Scientist: The target is the putative N-acetyltransferase YjaB from Planctomycetaceae, or possibly one domain of it.

Target sequence: MIRRFTDNDITEVGQIWLEASLIAHDFVSADFWQADHEVMVSELLPGANGYVHETEGTIDGFVLVAPQQRSNYMGALFVSPQRQGRGIGTQLLDHIKALRGSLTTSVYKQNQRTVEFYKSRDFQVVGESVCEHTGCEEYELEWTGNPDQPRVS

Starting binder: SEIEKALDKILKKGAKATEKELKRVRKKLLKWAEENIDEDPEGVLRILRKYYRKVKKQVEKVKNNPEMLKLWEAFLRFIGLLISMLKRNQ

Backbone model:
Amino acid sequence: MIRRFTDNDITEVGQIWLEASLIAHDFVSADFWQADHEVMVSELLPGANGYVHETEGTIDGFVLVAPQQRSNYMGALFVSPQRQGRGIGTQLLDHIKALRGSLTTSVYKQNQRTVEFYKSRDFQVVGESVCEHTGCEEYELEWTGNPDQPRVS
Amino acid sequence: SEIEKALDKILKKGAKATEKELKRVRKKLLKWAEENIDEDPEGVLRILRKYYRKVKKQVEKVKNNPEMLKLWEAFLRFIGLLISMLKRNQ
Repeated sequence: MIRRFTDNDITEVGQIWLEASLIAHDFVSADFWQADHEVMVSELLPGANGYVHETEGTIDGFVLVAPQQRSNYMGALFVSPQRQGRGIGTQLLDHIKALRGSLTTSVYKQNQRTVEFYKSRDFQVVGESVCEHTGCEEYELEWTGNPDQPRVS
Repeated sequence: SEIEKALDKILKKGAKATEKELKRVRKKLLKWAEENIDEDPEGVLRILRKYYRKVKKQVEKVKNNPEMLKLWEAFLRFIGLLISMLKRNQ
């Protein structure tokens, strides 16, 4: 079941973010992600906009979105490492696609599994950058949605 | 802009800034970024990157003052994480 994120979800969502980051982004030290987790739960997650995926009362994935409904920018999408491979990421992504006409996101180049996930969901690489925070290289990805929206390549 | 004025003001305070003042500016920055990311994502990122570099210089200025170093490093981490969160989905 997908529902809106609320501040009661911060602890579970923050833990998913940390656990998924430690596994998917192991090319950055664990201490780095642990320091970020403290800022995430205390300063960035309160009042955030997004959705959670819930199974039997347990949160197993989430997506953060920009607060304005007409924004194409998608922030963070994470699935509990223990629940991956069950279509949770696809369900969350499809939920956001139904609400937005297009989406953009960035993915570390070294996280090829996630790059391939987005490519398989009709995102295209539209650029590259370097993350100032981690120093790691990223792909910029875009989904241009419906035929009557921004052009599809 | 109002956010740039607030950031410039706290940077001018430097080693005289309090933890409470730094946290208040960080909350303002987050709110401003959320309110503006839809309309001008490139502009929001440009401003965040500008002040990331300025706060990084401030961290160097206070590196011999352990109390202030801790506070300004926390500010640098906040901006860096905010940039990362606005750019990424994992």

Colleague: All structures and effects on binding here are computed rather than measured, and reflect how a model judges each interface.

Scientist: The first candidate changes Q to V at position 90, the binder's last residue. How does it fare?

Colleague: It ranks about level with the start, which remains the current lead. Q90 only grazes target S106, and valine only grazes target M74. Binder P41 picks up a contact with target Y73, but the tip of the chain seems to contribute little either way.

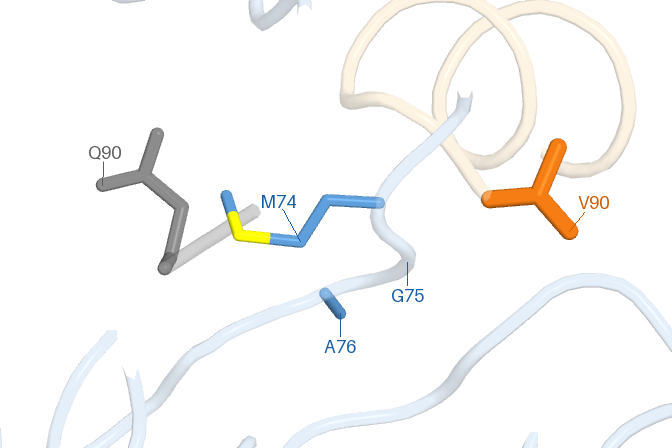
Q to V at position 90 near target M74, G75 and A76, with the old side chain gray, the new one orange and target residues blue. Throughout, dashed lines are the polar contacts of just the one model drawn; only those that persist from model to model count as bonds in the text.

Scientist: What about K to V at position 87, in the same terminal loop?

Colleague: That is less likely to bind, by the model. The lysine forms a salt bridge with target E138 and hydrogen bonds with target S129 and, through the backbone, S106. Valine makes no lasting contact. Either the lost polar links or a branched side chain constraining the loop could be responsible.

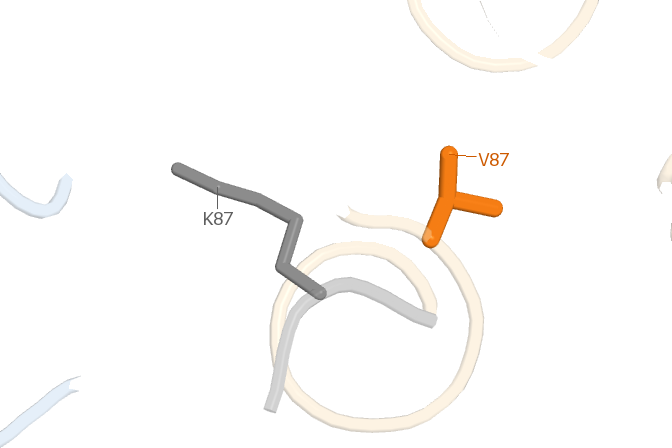
K to V at position 87, with no target residue close enough to draw.

Scientist: Suppose we combine S to L at position 84, in helix 4, with R to W at position 88, in the loop.

Colleague: The pair scores below the current lead. Leucine keeps serine's contact with target H133 and adds C131. Tryptophan gives up arginine's packing and hydrogen bond with target Y108, lying against Y73 and hydrogen bonding to T104 and S106 instead. The added hydrophobic bulk brings no net benefit, though neither mutation can be blamed individually.

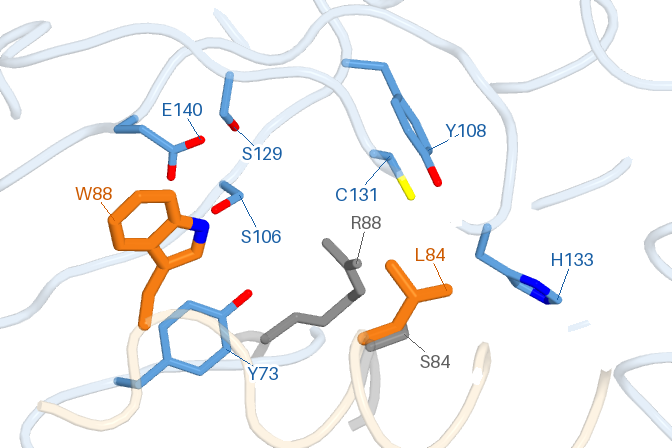
S to L at position 84 and R to W at position 88, with target residues including Y73, S106, C131 and H133.

Scientist: And G to Q at position 80, in helix 4?

Colleague: Predicted affinity is much lower. Glycine just brushes target H133, whereas glutamine presses against it. Binder L81 loses H133, binder R77 loses target V39, and the salt bridge from binder R49 to target E132 disappears. I infer that the helix needs to sit close here, leaving little room for a long side chain.

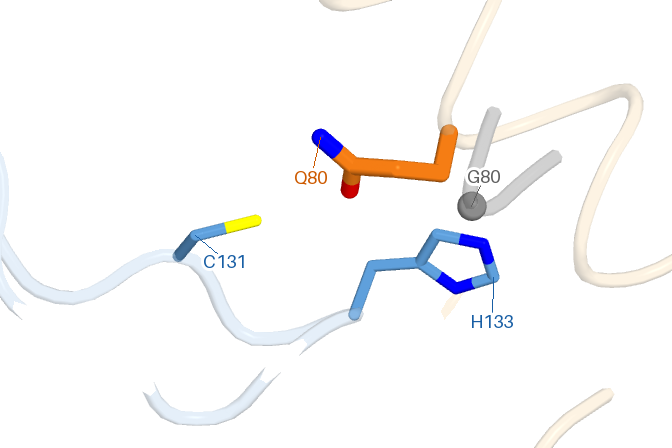
G to Q at position 80, beside target C131 and H133.

Scientist: Back in the terminal loop, what does N to F at position 89 do?

Colleague: It is predicted to be tolerated, with no real gain, so the lead stands. Asparagine rests on target M74 and T105, while the ring settles against A66, S71 and Y73. It appears to trade one patch for an equivalent one.

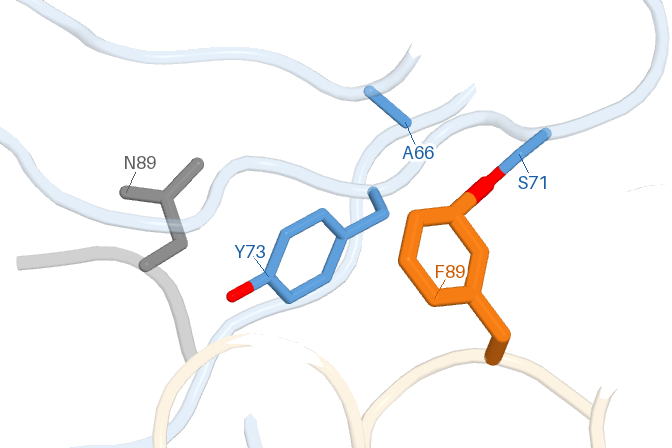
N to F at position 89, with target A66, S71 and Y73.

Scientist: How about I to R at position 37, in helix 2?

Colleague: This candidate ranks lower. Isoleucine lightly touches target A66 and P67. Arginine packs against A66 but finds no salt bridge, and binder L81 slips off target H133. A charged group is probably a poor match for that nonpolar stretch of target loop.

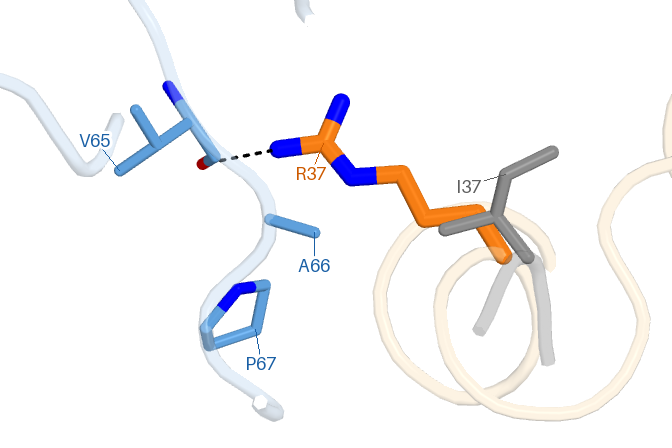
I to R at position 37, next to target V65, A66 and P67.

Scientist: Take K to E at position 57, in helix 3, together with E to D at position 73, in helix 4.

Colleague: Together they score above the start and become the current lead. Neither position holds a steady contact with the target, before or after. Elsewhere, binder D38 gains packing on target R70 and a hydrogen bond to the S71 backbone, and binder Y52 gains a hydrogen bond to target H133, although binder L81 loses that histidine. The effect looks indirect, and this candidate alone cannot say which mutation matters.

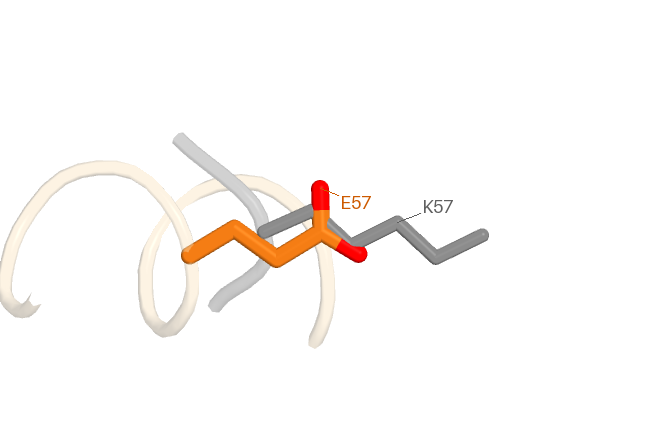
K to E at position 57, with no target residue near enough to show.

Scientist: What if we reverse one of them, with E to K at position 57?

Colleague: The ranking hardly moves, and the lead keeps E57. Neither side chain engages the target. Since the improvement survives the reversal, binder D73 is its likely source, though direct contacts don't explain why.

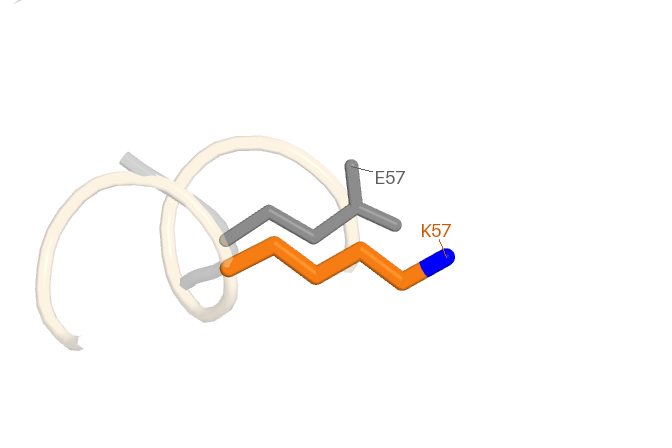
E to K at position 57, with no target residue in drawing range.

Scientist: What happens with E to K at position 19, in helix 2?

Colleague: Predicted affinity is essentially unchanged, so it is not carried forward. Position 19 has no stable target contact with either charge. Binder D38 stops packing against target S71, at no apparent cost.

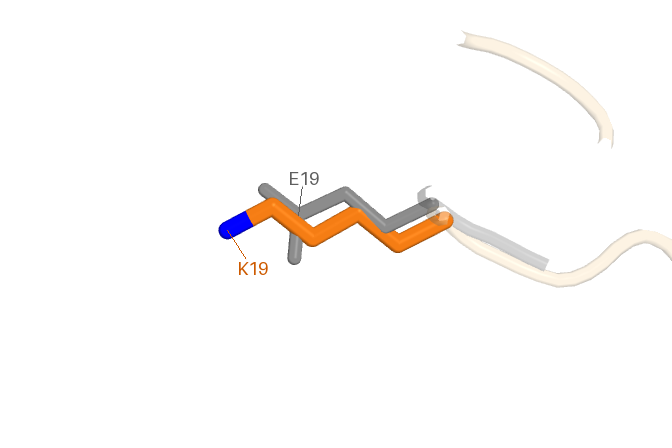
E to K at position 19, with no target residue close enough to appear.

Scientist: Further along that helix, what about E to Y at position 34?

Colleague: The mutation is predicted to be advantageous, and this becomes the current lead. Glutamate packs against target P67 and makes a backbone hydrogen bond to Q68. Tyrosine keeps only the P67 contact, while binder D38 gains a hydrogen bond to the backbone of target R70. Aromatic rings often stack well on proline, which may make tyrosine the better partner.

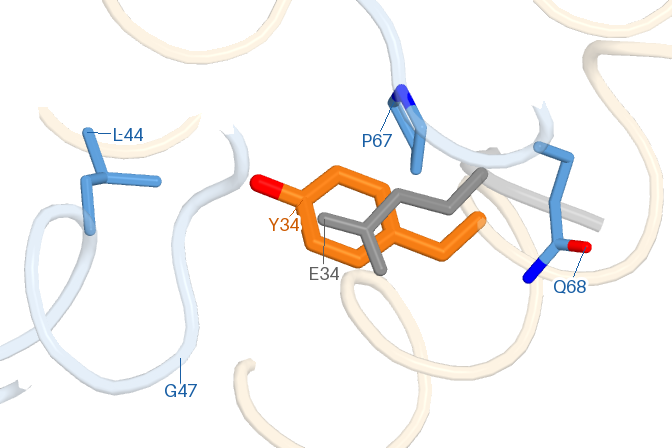
E to Y at position 34, with target L44, G47, P67 and Q68.

Scientist: Now consider L to A at position 81, in helix 4.

Colleague: It is far less likely to bind, by the model. Leucine nestles among D36, V39, M40 and L44 on the target's helical surface. Alanine reaches only V39, and the binder shifts its pose, with its R77 losing target H133. New contacts elsewhere don't compensate, which suggests that leucine anchors the binder in this largely hydrophobic patch.

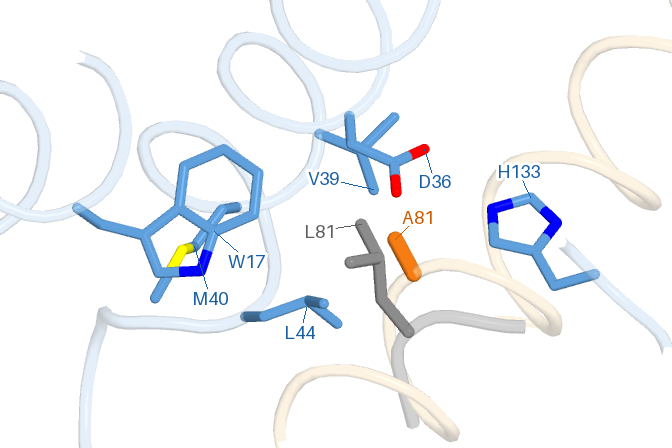
L to A at position 81, among target residues including D36, V39, M40 and L44.

Scientist: What of R to D at position 49, in helix 3, plus R to M at position 77, in helix 4?

Colleague: That scores far below the current lead, and the model cannot place the binder reliably, so there are no new contacts to read. In the lead, R49 only skims target E132. R77 forms a salt bridge with target D36, hydrogen bonds to the F32 backbone and packs against A35 and H133. Methionine cannot replace those polar links, and aspartate might repel E132, but the two effects are not separated.

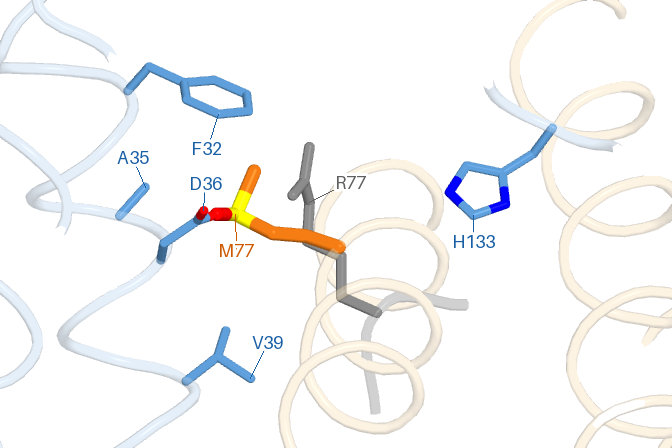
R to M at position 77, with target F32, A35, D36, V39 and H133.

Scientist: And Y to P at position 34?

Colleague: It ranks lower than the tyrosine version. Proline makes a backbone hydrogen bond to target Q68 but loses the packing on P67. The pose moves, and binder D38 lets go of target R70. That fits a preference for a side chain able to cover P67, and proline may also distort helix 2.

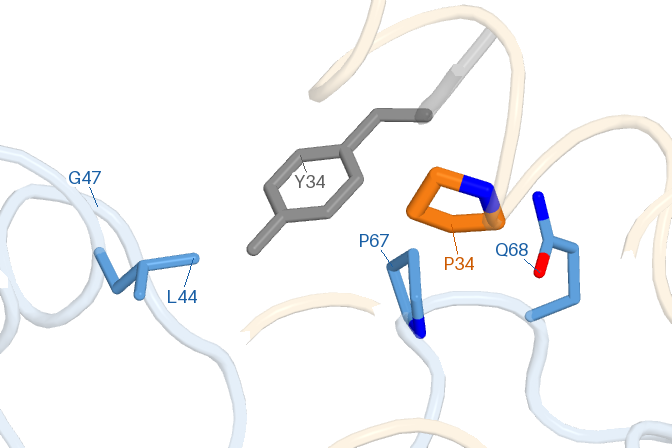
Y to P at position 34, near target L44, G47, P67 and Q68.

Scientist: How does S to N at position 84 do?

Colleague: It scores on a par with the lead, which keeps serine. Serine makes only glancing contact with target Y73, G75 and C131. Asparagine adds a backbone hydrogen bond to Y73, while binder D38 loses one to target S71. Either small polar residue seems acceptable here.

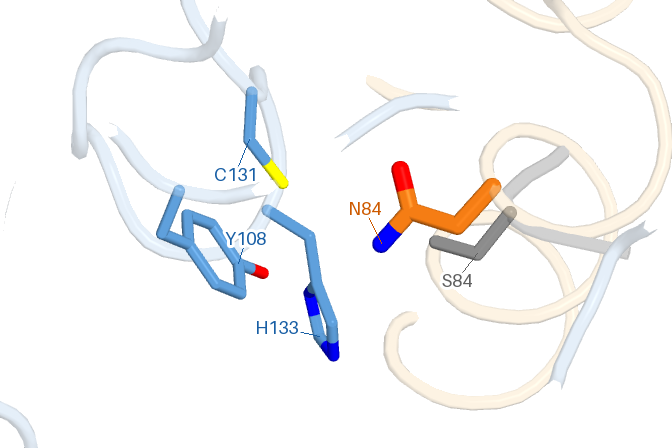
S to N at position 84, with target Y108, C131 and H133.

Scientist: What about R to Q at position 77, on its own?

Colleague: This is predicted to be severely damaging. Glutamine still packs against target A35 and H133, touches F32 and even hydrogen bonds to H133. However, the salt bridge to D36 and the hydrogen bond to the F32 backbone are gone. With the methionine candidate also faring poorly, I infer that this site needs arginine's positive charge and reach.

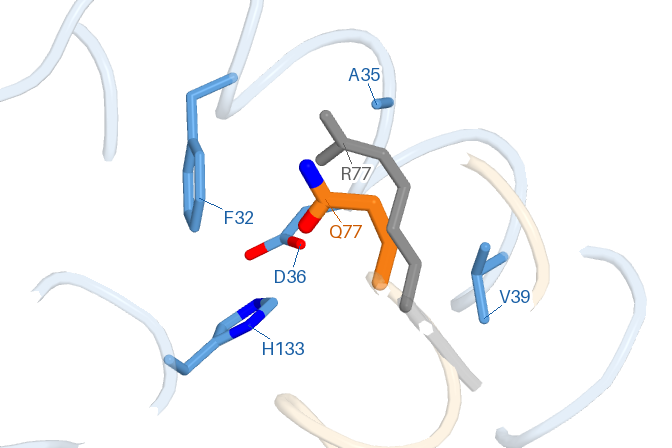
R to Q at position 77, alongside target F32, A35, D36, V39 and H133.

Scientist: One helical turn earlier, what does A to G at position 74 do?

Colleague: Predicted affinity is lower. Both residues only graze target V39, but with glycine, binder F78 loses its packing on V39 while binder R77 gains it. Glycine tends to destabilize helices, so it may loosen the segment that presents those side chains.

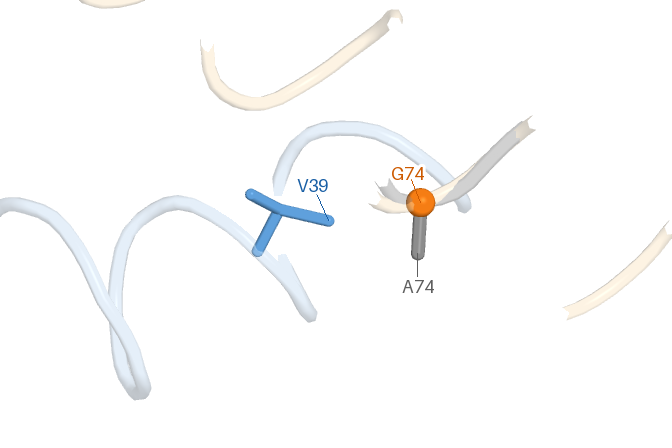
A to G at position 74, next to target V39.

Scientist: And K to G at position 87, in the terminal loop?

Colleague: It ranks higher and takes over as the current lead. In the previous lead, lysine packs against target Y73 and forms a salt bridge with E138, while glycine merely brushes Y73. The contacts don't explain the gain. Valine scored lower here in the starting background, so perhaps this loop benefits from glycine's flexibility, and valine's trouble is its branched shape more than the missing charge.

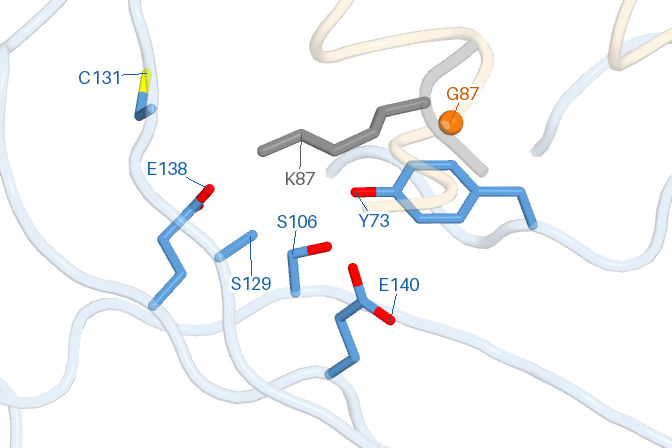
K to G at position 87, with target residues including Y73, S106, S129 and E138.

Scientist: What about L to V at position 81 with M to E at position 85, both in helix 4?

Colleague: The combination is much less likely to bind, by the model. Valine still touches target D36, V39, M40 and L44, and glutamate, like methionine, touches M40 and L44. Yet the pose shifts: binder I37 leaves target P67, and binder Y52 loses its hydrogen bond to target H133. Valine may underfill the patch, and burying a carboxylate against nonpolar residues is usually costly, but either or both could be responsible.

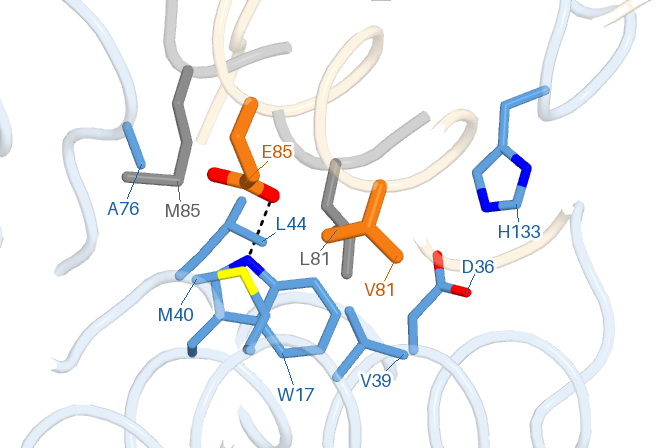
L to V at position 81 and M to E at position 85, with target residues including D36, V39, M40 and L44.

Scientist: Which design comes out best overall?

Colleague: The one carrying E to Y at position 34, K to E at position 57, E to D at position 73 and K to G at position 87. It ranks far above the start, with a confidently predicted interface.

Final binder: SEIEKALDKILKKGAKATEKELKRVRKKLLKWAYENIDEDPEGVLRILRKYYRKVKEQVEKVKNNPEMLKLWDAFLRFIGLLISMLGRNQ

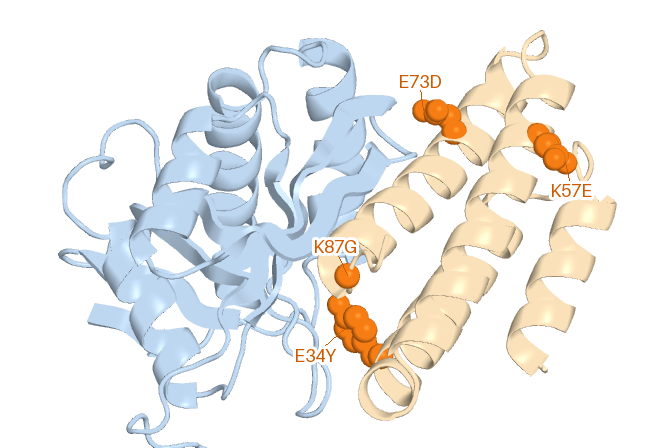
The whole final complex, with the target pale blue, the binder pale orange and side chains that differ from the start as orange spheres.

Scientist: So what does this target want from a binder?

Colleague: The predictions favor an interface centered on binder helix 4. Arginine at 77 pairs with target D36 and the F32 backbone, and leucine at 81 fills the patch formed by target V39, M40 and L44. Binder F78, L82 and M85 extend that hydrophobic cover.

On helix 2, they favor tyrosine at 34 and isoleucine at 37 against target P67, with binder D38 hydrogen bonding to the backbone of the same loop. Salt bridges from binder R26 to target E43 and binder R53 to target E132, and binder Y52 against target H133, complete the modelled interface, though no candidate tests those positions. Aspartate at binder position 73 and glycine at 87 seem to help indirectly.

The predictions argue against removing the charge at 77, shrinking 81, enlarging G80, or placing proline at 34, arginine at 37, glycine at 74 or valine at 87. An acid at 85 is suspect too, though it appears only in a pair. Binder positions 19, 57, 89 and 90 seem to leave room for choice.